# Sequence determinants of a nanobody interface with a Lactobacillales ferredoxin

The target is a ferredoxin from Lactobacillales.

Target sequence: MTLYAKVQQDACIACGLCQLAAPSLFSYDVNGIASYAPDHNTGSQPVADVAQVAFKLAYTRCPTHAIKRSNQPFPAPTPPRRPEL

Starting nanobody, numbered sequentially along the chain: QVQLQESGGGLVQPGGSLRLSCAASGFTDSIAMIGWFRQAPGKEREFVAASIRLINILNYADSVKGRFTISTDNAKNTVYLQMNSLNSGDTAVYYCAARARYYDDDGDPRYRFYWGQGTQVTVSS

The two are predicted to dock like this:
């Protein structure tokens, strides 16, 4: 099952739990706000199979449910730029 | 006015202890998380410890587990960080941080971010 992830950053409380559960998947900015690191929090790259157990733990532990998941890539925050080609 | 005020920093020898305090005042919204970050010279600010009040859990960075203890006085909206077995890697400015929950016009929870001014902790022989 293909799984995409994105952090809703305005719901993140900077608690650090997702980094403990899945340190390869989440990075934190200087204010402690989490990002899904592999795609720079765009929701465009699937969670690697080897990381899905750790992702599920981080997803389940997030106290505000700021970590979102989907079977499809997340939509862009603004209309997409025209592709290079 | 909303304020986070840190105190308790200072100079300590390796193996020593310090207790930091952060007093939160002026909050009208509930505090969802209150905790500590630190920034060492030449490094980015990093998470240290938090009281996650939404779910009543304490969380610690791996580098401080077993040495640091966070505690809270909810009546005073104060968080403490007891730092034991300090080493030179703990030298940093320590910042108190809080996330307060409020509800927007649609009734959705939102989180406002507050930082203290920082308190210096120096571990040196």
């Amino acid at each position: 099952m293909t799984l995409y992830a994105k952090v809703q950053q305005d719901a993140c409380i900077a608690c650090g739990l997702c980094q403990l559960a899945a340190p390869s998947l989440f990075s934190y900015d200087v204010n402690g706000i989490a990002s899904y690191a592999p795609d720079h929090n765009t929701g465009s790259q699937p969670v690697a199979d080897v990381a899905q157990v750790a992702f599920k733990l981080a997803y389940t532990r997030c106290p505000t449910h700021a970590i979102k998941r989907s079977n499809q890539p997340f939509p862009a925050p603004t209309p997409p730029r025209r592709p290079e080609l | 006015q909303v304020q986070l005020q840190e105190s308790g920093g200072g100079l300590v020898q390796p193996g020593g202890s310090l207790r930091l305090s952060c007093a939160a005042s002026g909050f009208t919204d509930s505090i969802a998380m209150i905790g500590w970050f630190r920034q060492a010279p030449g490094k980015e600010r990093e998470f240290v410890a938090a009281s996650i009040r939404l779910i009543n859990i304490l969380n610690y960075a791996d580098s401080v587990k077993g040495r640091f203890t966070i505690s809270t006085d909810n009546a005073k909206n104060t968080v403490y960080l007891q730092m034991n077995s300090l080493n030179s890697g703990d030298t940093a400015v320590y910042y108190c941080a809080a996330r307060a929950r409020y509800y927007d016009d649609d009734g959705d929870p939102r989180y406002r971010f507050y930082w203290g001014q920082g308190t210096q902790v120096t571990v040196s022989s």

All structures and mutational effects described here are computational predictions, not measurements.

## 1. L54I and R99H

The first mutant combines L54I in CDR2 with R99H in CDR3. In the starting nanobody, L54 only grazes target I13, and R99 has an equally marginal contact with target A14. The pair is computed to be unfavorable, so the starting sequence remains the working design. The mutant cannot be placed reliably on the target, and such faint original contacts do little to explain why.

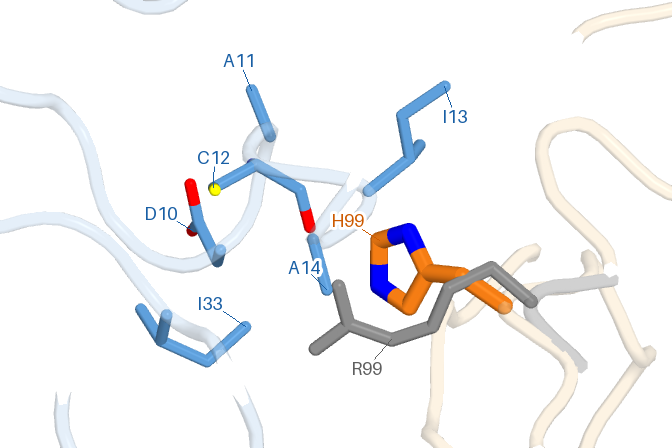
R99H is overlaid on the starting pose near target I13 and A14, with the old side chain in gray, the new one in orange and target residues in blue. Dashes in these pictures mark polar contacts in a single prediction; only those that persist from model to model count as bonds in the text.

## 2. A32Q and Y111I

A32Q in CDR1 and Y111I in CDR3 alter residues that have no persistent contact with the target in the starting pose. This mutant is also computed to be unfavorable and is set aside. It has no well-defined pose, and the contacts offer no reason for the decline.

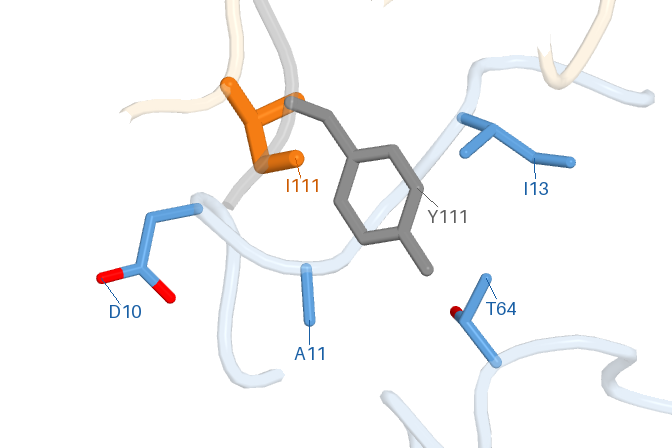
Y111I is superimposed on the starting pose beside target D10, A11, I13 and T64.

## 3. A32Y and I52V

A32Y enlarges a CDR1 residue that lacks a steady contact, while I52V shortens a CDR2 side chain resting against target I13, C15 and P63. Together they are computed to be unfavorable, and neither is kept. The mutant's placement is uncertain. Valine may cover this nonpolar patch less fully, although the bulky tyrosine could equally be responsible.

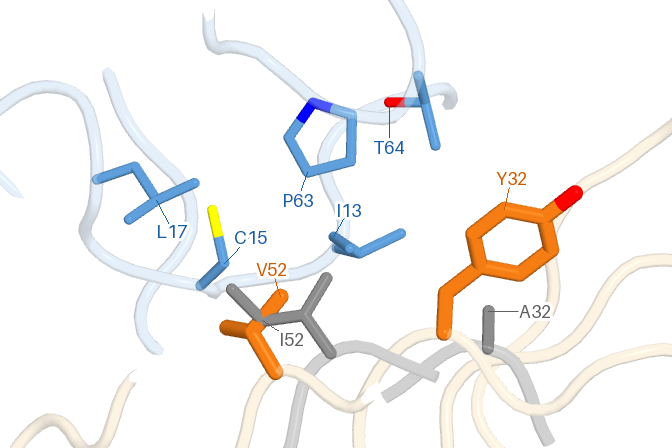
I52V and A32Y are shown with target I13, C15, L17, P63 and T64.

## 4. M33R and A100V

M33R replaces a CDR1 methionine that lies against target C15, and A100V changes a CDR3 alanine with no lasting target contact. The combination is computed to be strongly favorable and becomes the working design.

R33 packs against target A14 and hydrogen-bonds to its backbone, whereas V100 still has no steady partner. The nanobody also shifts on the target, bringing framework F37 onto target N31, framework E44 onto target V30, and L54 onto target I13. Arginine is a long hydrogen-bond donor, well suited to reaching exposed carbonyls in a loop, and it plausibly anchors this new pose. Valine could nevertheless help by shaping CDR3, so the gain belongs to the pair.

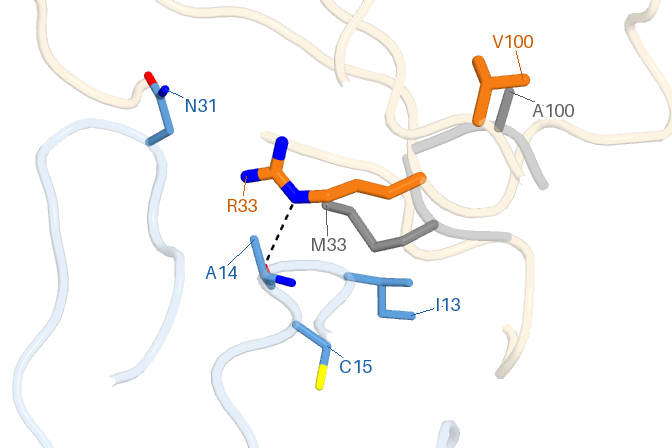
M33R and A100V are shown with target I13, A14, C15 and N31.

## 5. R110S and Y111R

R110S and Y111R change adjacent CDR3 residues. In the shifted pose, R110 lies against target D10 and forms a salt bridge with it. Y111 makes a backbone-to-backbone hydrogen bond with the same aspartate and contacts target A11, I13 and T64. The mutant is computed to be strongly unfavorable and is discarded.

No reliable pose emerges. Moving the arginine one position along preserves net charge, but it probably sacrifices both the geometry of the salt bridge and the packing of the aromatic ring.

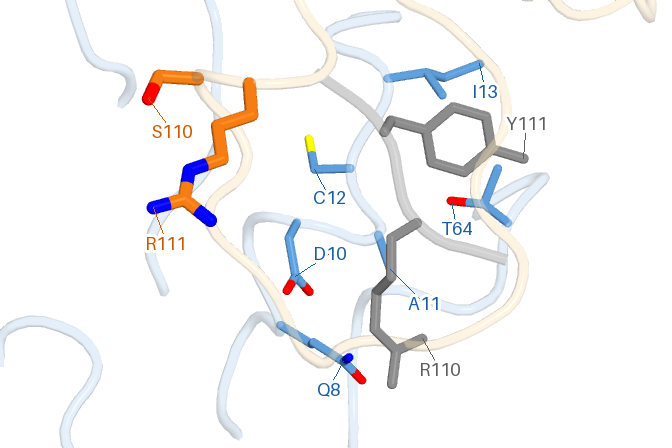
R110S and Y111R are overlaid on the working design's pose near target D10, A11, I13 and T64.

## 6. I55V and Y111I

I55V trims a CDR2 side chain that touches target L17 and P63, and Y111I removes the ring lying across target A11, I13 and T64. Computed to be strongly unfavorable, the pair leaves the working design unchanged. The resulting complex is poorly defined. Both replacements are hydrophobic, which suggests that size and shape matter at one or both sites, beyond nonpolar character alone.

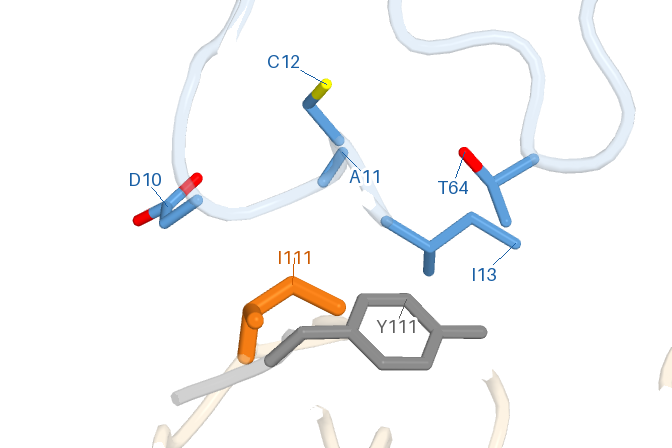
Y111I is superimposed on the working design's pose beside target A11, I13 and T64.

## 7. L54F and Y111N

L54F puts an aromatic ring where leucine meets target I13, while Y111N puts a small amide where tyrosine meets target A11, I13 and T64. The effect is computed to be strongly unfavorable, and both mutations are dropped. Without a dependable pose, the cause can only be inferred: phenylalanine may crowd target I13, and asparagine may leave it poorly covered.

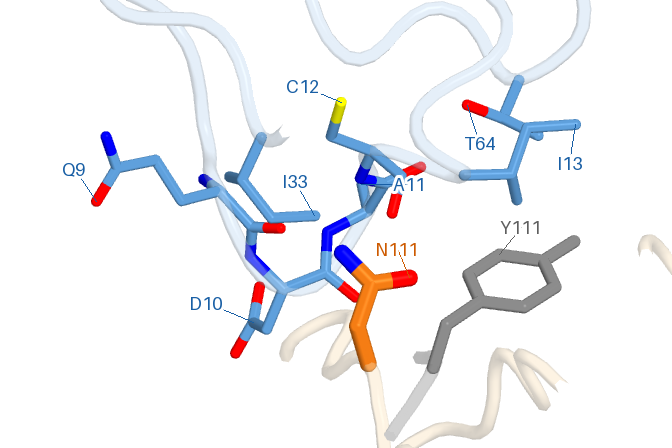
Y111N is laid onto the working design's pose near target D10, A11, I13 and T64.

## 8. A32L and R110Q

A32L extends an alanine that just brushes target I13, and R110Q neutralizes the salt-bridge partner of target D10. This mutant is computed to be strongly unfavorable and is not retained.

L32 now packs against target I13, but L54 leaves that residue for target P63. Q110 makes no sustained contact, and Y111 loses its backbone hydrogen bond to target D10. The salt bridge may therefore help hold the neighboring backbone in place, although the rearrangement around L32 could also contribute.

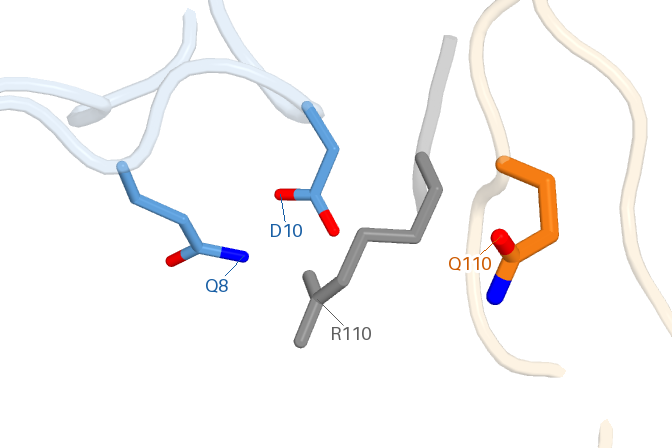
R110Q is shown beside target Q8 and D10.

## 9. D106Y and F113W

Within CDR3, D106Y replaces an aspartate with no stable target contact, and F113W enlarges a ring that rests on target N31 and I33. The pair is computed to be favorable and joins M33R and A100V in the working design.

W113 keeps the phenylalanine's contacts and also reaches target A14, while R33 gains a hydrogen bond to the backbone of target I13. The larger indole probably fills the space between target A14 and I33 more completely. Y106 does not engage the target steadily, but an indirect benefit, such as the removal of a negative charge, cannot be excluded.

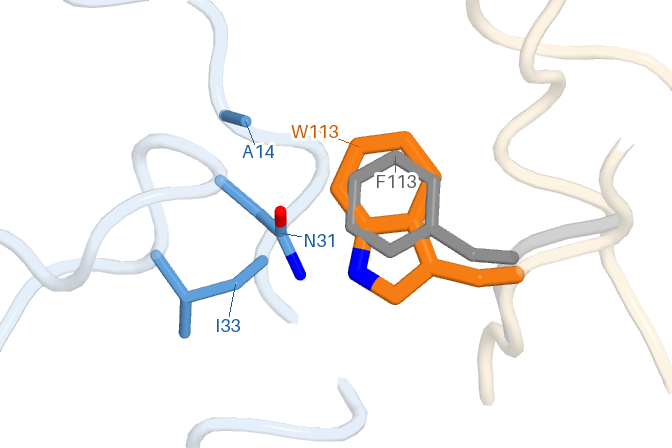
F113W is shown with target A14, N31 and I33.

## 10. L54Y and R99Y

L54Y and R99Y introduce tyrosines at positions that both touch target I13. In the working design, R99 also hydrogen-bonds to the backbone of target Q9 and C12. The mutations are computed to be strongly unfavorable and are rejected. The prediction settles on no clear arrangement. A rigid phenol is unlikely to reproduce arginine's bonds to the loop, and added bulk at position 54 may compound the problem.

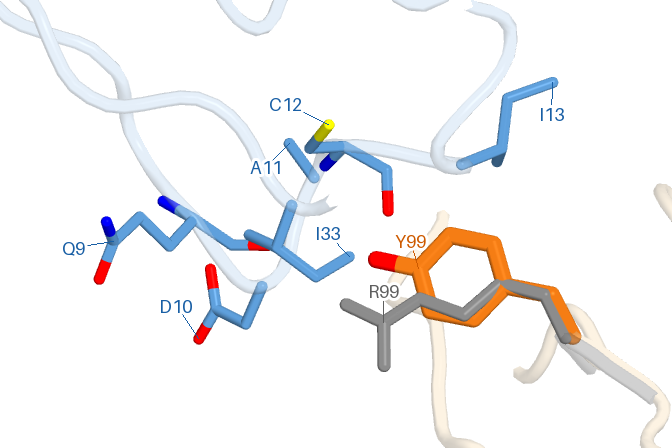
R99Y is overlaid on the working design's pose near target Q9, C12 and I13.

## 11. N59Y and R110D

N59Y replaces a CDR2 asparagine that hydrogen-bonds to the backbone of target C15, and R110D reverses the charge facing target D10. The result is computed to be strongly unfavorable, so the working design stands.

Y59 contacts target C15 and G16 and hydrogen-bonds to target Q19, but the original backbone bond is gone. D110 sits close to target D10, putting like charges where there was a salt bridge. Repulsion is a likely cause, though its cost cannot be separated from the exchange of contacts at position 59.

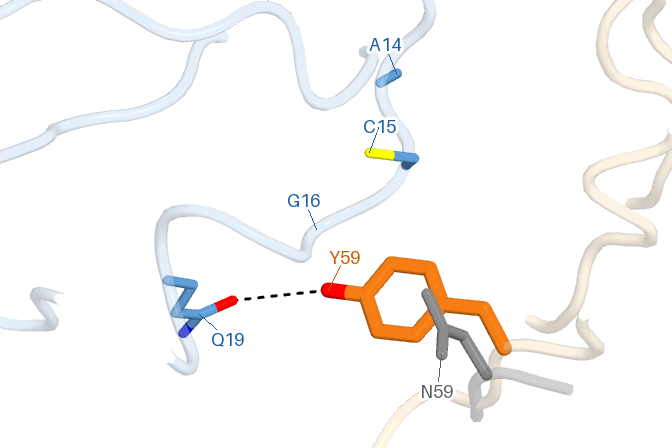
N59Y is shown with target A14, C15, G16 and Q19.

## 12. I55Y and R110Y

I55Y alters the contact with target L17 and P63, and R110Y replaces the arginine paired with target D10. This combination is computed to be unfavorable, though less severely than the preceding mutants at position 110, and it is not adopted.

Y55 still touches target L17 and P63, while Y110 lies against target D10 and R82 without a salt bridge. Elsewhere, I57 meets target L17, D104 forms a salt bridge with target R81, and L54 moves from target I13 to P63. The added contacts may partly offset the lost charge pair, which would explain the milder penalty.

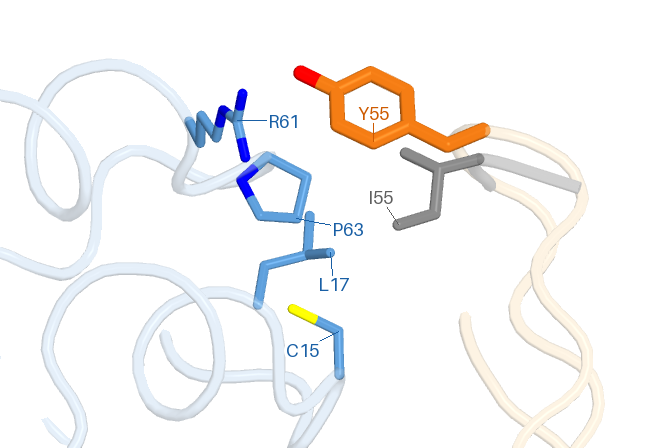
I55Y is shown with target C15, L17, R61 and P63.

## 13. N59Q and R99F

N59Q lengthens the amide bonded to the backbone of target C15, and R99F replaces the arginine bonded to the backbone of target Q9 and C12. The mutant is computed to be strongly unfavorable and goes no further. Its position on the target is unresolved. The phenylalanine side chain cannot donate hydrogen bonds, and glutamine may overshoot a site that asparagine fits.

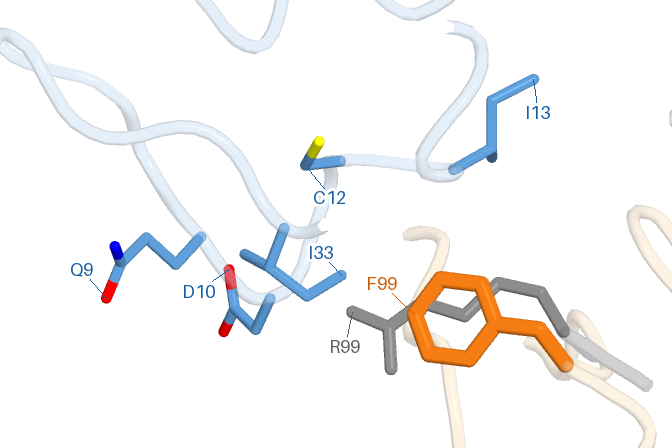
R99F is shown near target Q9, C12 and I13.

## 14. L54I and Y111E

L54I changes the branching of a side chain against target I13, while Y111E substitutes an acid for the tyrosine beside target D10, A11, I13 and T64. These changes are computed to be strongly unfavorable, and the working design is kept. No trustworthy pose is obtained. Glutamate would give up the ring's packing and could repel target D10, although L54I may share the blame.

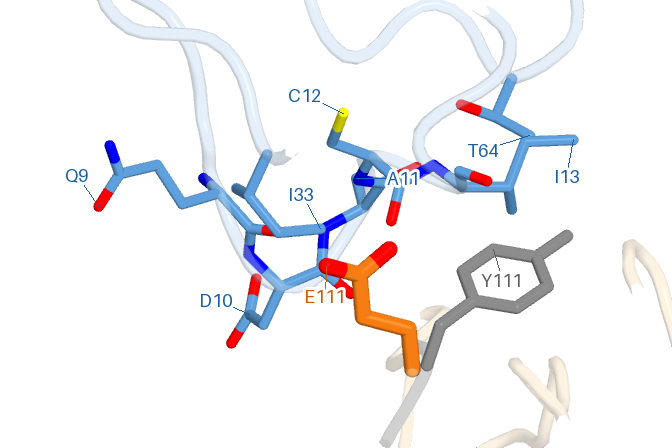
Y111E is superimposed on the working design's pose near target D10, A11, I13 and T64.

## 15. I52L and W113Y

I52L exchanges isomers at a contact with target C15, and W113Y changes the aromatic ring touching target A14, N31 and I33. Although both are chemically conservative, the pair is computed to be strongly unfavorable and is abandoned. The mutant has no convincing placement. Tyrosine may lack the indole's reach or bury its hydroxyl poorly, and leucine may fit less well against target C15.

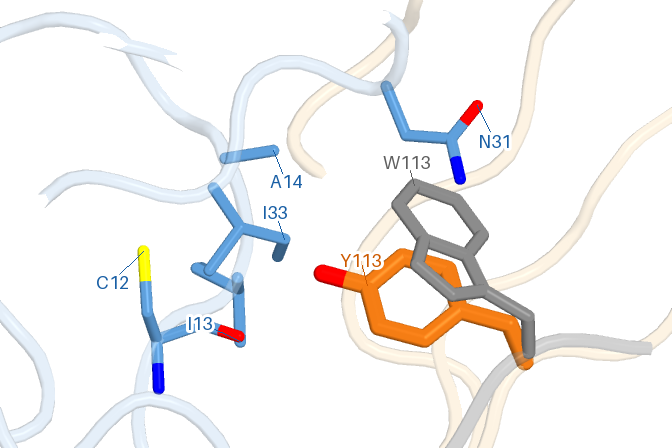
W113Y is laid onto the working design's pose beside target A14, N31 and I33.

## 16. I52L and R99T

Here I52L, at the contact with target C15, accompanies R99T, which replaces the arginine reaching target Q9, C12 and I13. The outcome is again computed to be strongly unfavorable, and neither mutation is carried forward. The pose is indeterminate. Threonine can form hydrogen bonds but is probably too short to reach the target backbone. Because I52L also occurs in the previous mutant, it may carry a cost of its own.

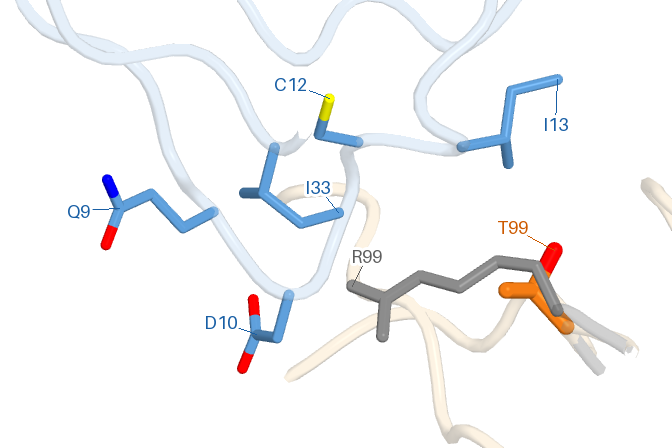
R99T is overlaid on the working design's pose near target Q9, C12 and I13.

## 17. R99H and Y111A

R99H changes the residue bonded to the backbone of target Q9 and C12, and Y111A reduces the side chain on target A11, I13 and T64 to a methyl group. The pair is computed to be strongly unfavorable, leaving the working design in place. No well-defined complex is predicted. Histidine's shorter reach and the missing tyrosine ring would both be expected to loosen the hold on the same stretch of target.

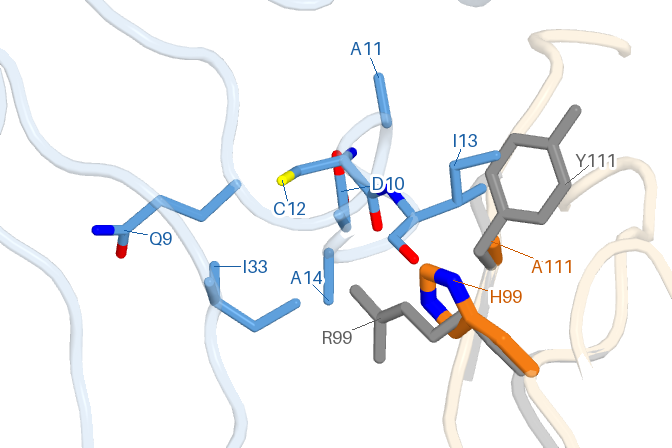
R99H and Y111A are superimposed on the working design's pose near target Q9, D10, A11, C12 and I13.

## The resulting design and the target's preferences

The best design is mutant 9, which carries M33R, A100V, D106Y and F113W. It is computed to be far more favorable than the starting nanobody, and its interface is predicted with confidence.

Final sequence: QVQLQESGGGLVQPGGSLRLSCAASGFTDSIARIGWFRQAPGKEREFVAASIRLINILNYADSVKGRFTISTDNAKNTVYLQMNSLNSGDTAVYYCAARVRYYDDYGDPRYRWYWGQGTQVTVSS

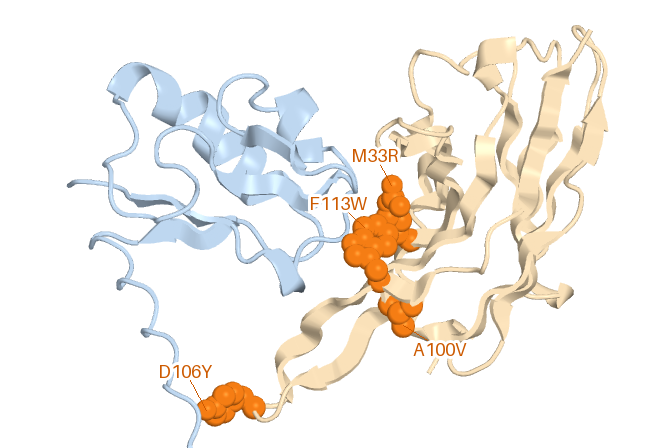
The final complex is shown with the target in pale blue, the nanobody in pale orange and the side chains that differ from the start as orange spheres.

The predictions favor a binder that hydrogen-bonds to the target backbone from Q9 to C15. Long donors suit binder positions 33 and 99, where R33 reaches target I13 and A14 and R99 reaches target Q9 and C12. The shorter N59 serves target C15. A positive charge is preferred at position 110, opposite target D10, beside the backbone bond made by Y111.

Around these polar contacts, the predictions favor closely fitted nonpolar surfaces. Large aromatic rings suit CDR3, with Y111 over target A11, I13 and T64, and W113 against target A14, N31 and I33. Branched aliphatic side chains suit CDR2, with I52 on target C15, L54 on target I13, and I55 on target L17 and P63. The framework completes the interface, as F37, R45 and W115 meet target N31 and E44 meets target V30.

The changes predicted to be worth avoiding are shorter or aromatic replacements for R99, neutral or acidic replacements for R110, and loss of the Y111 ring. Mutants that reshape the CDR2 contacts or put tyrosine at position 113 also fare poorly. Since every mutation is made alongside another, these preferences are best supported at positions 99, 110 and 111, where varied replacements with different partners all point the same way.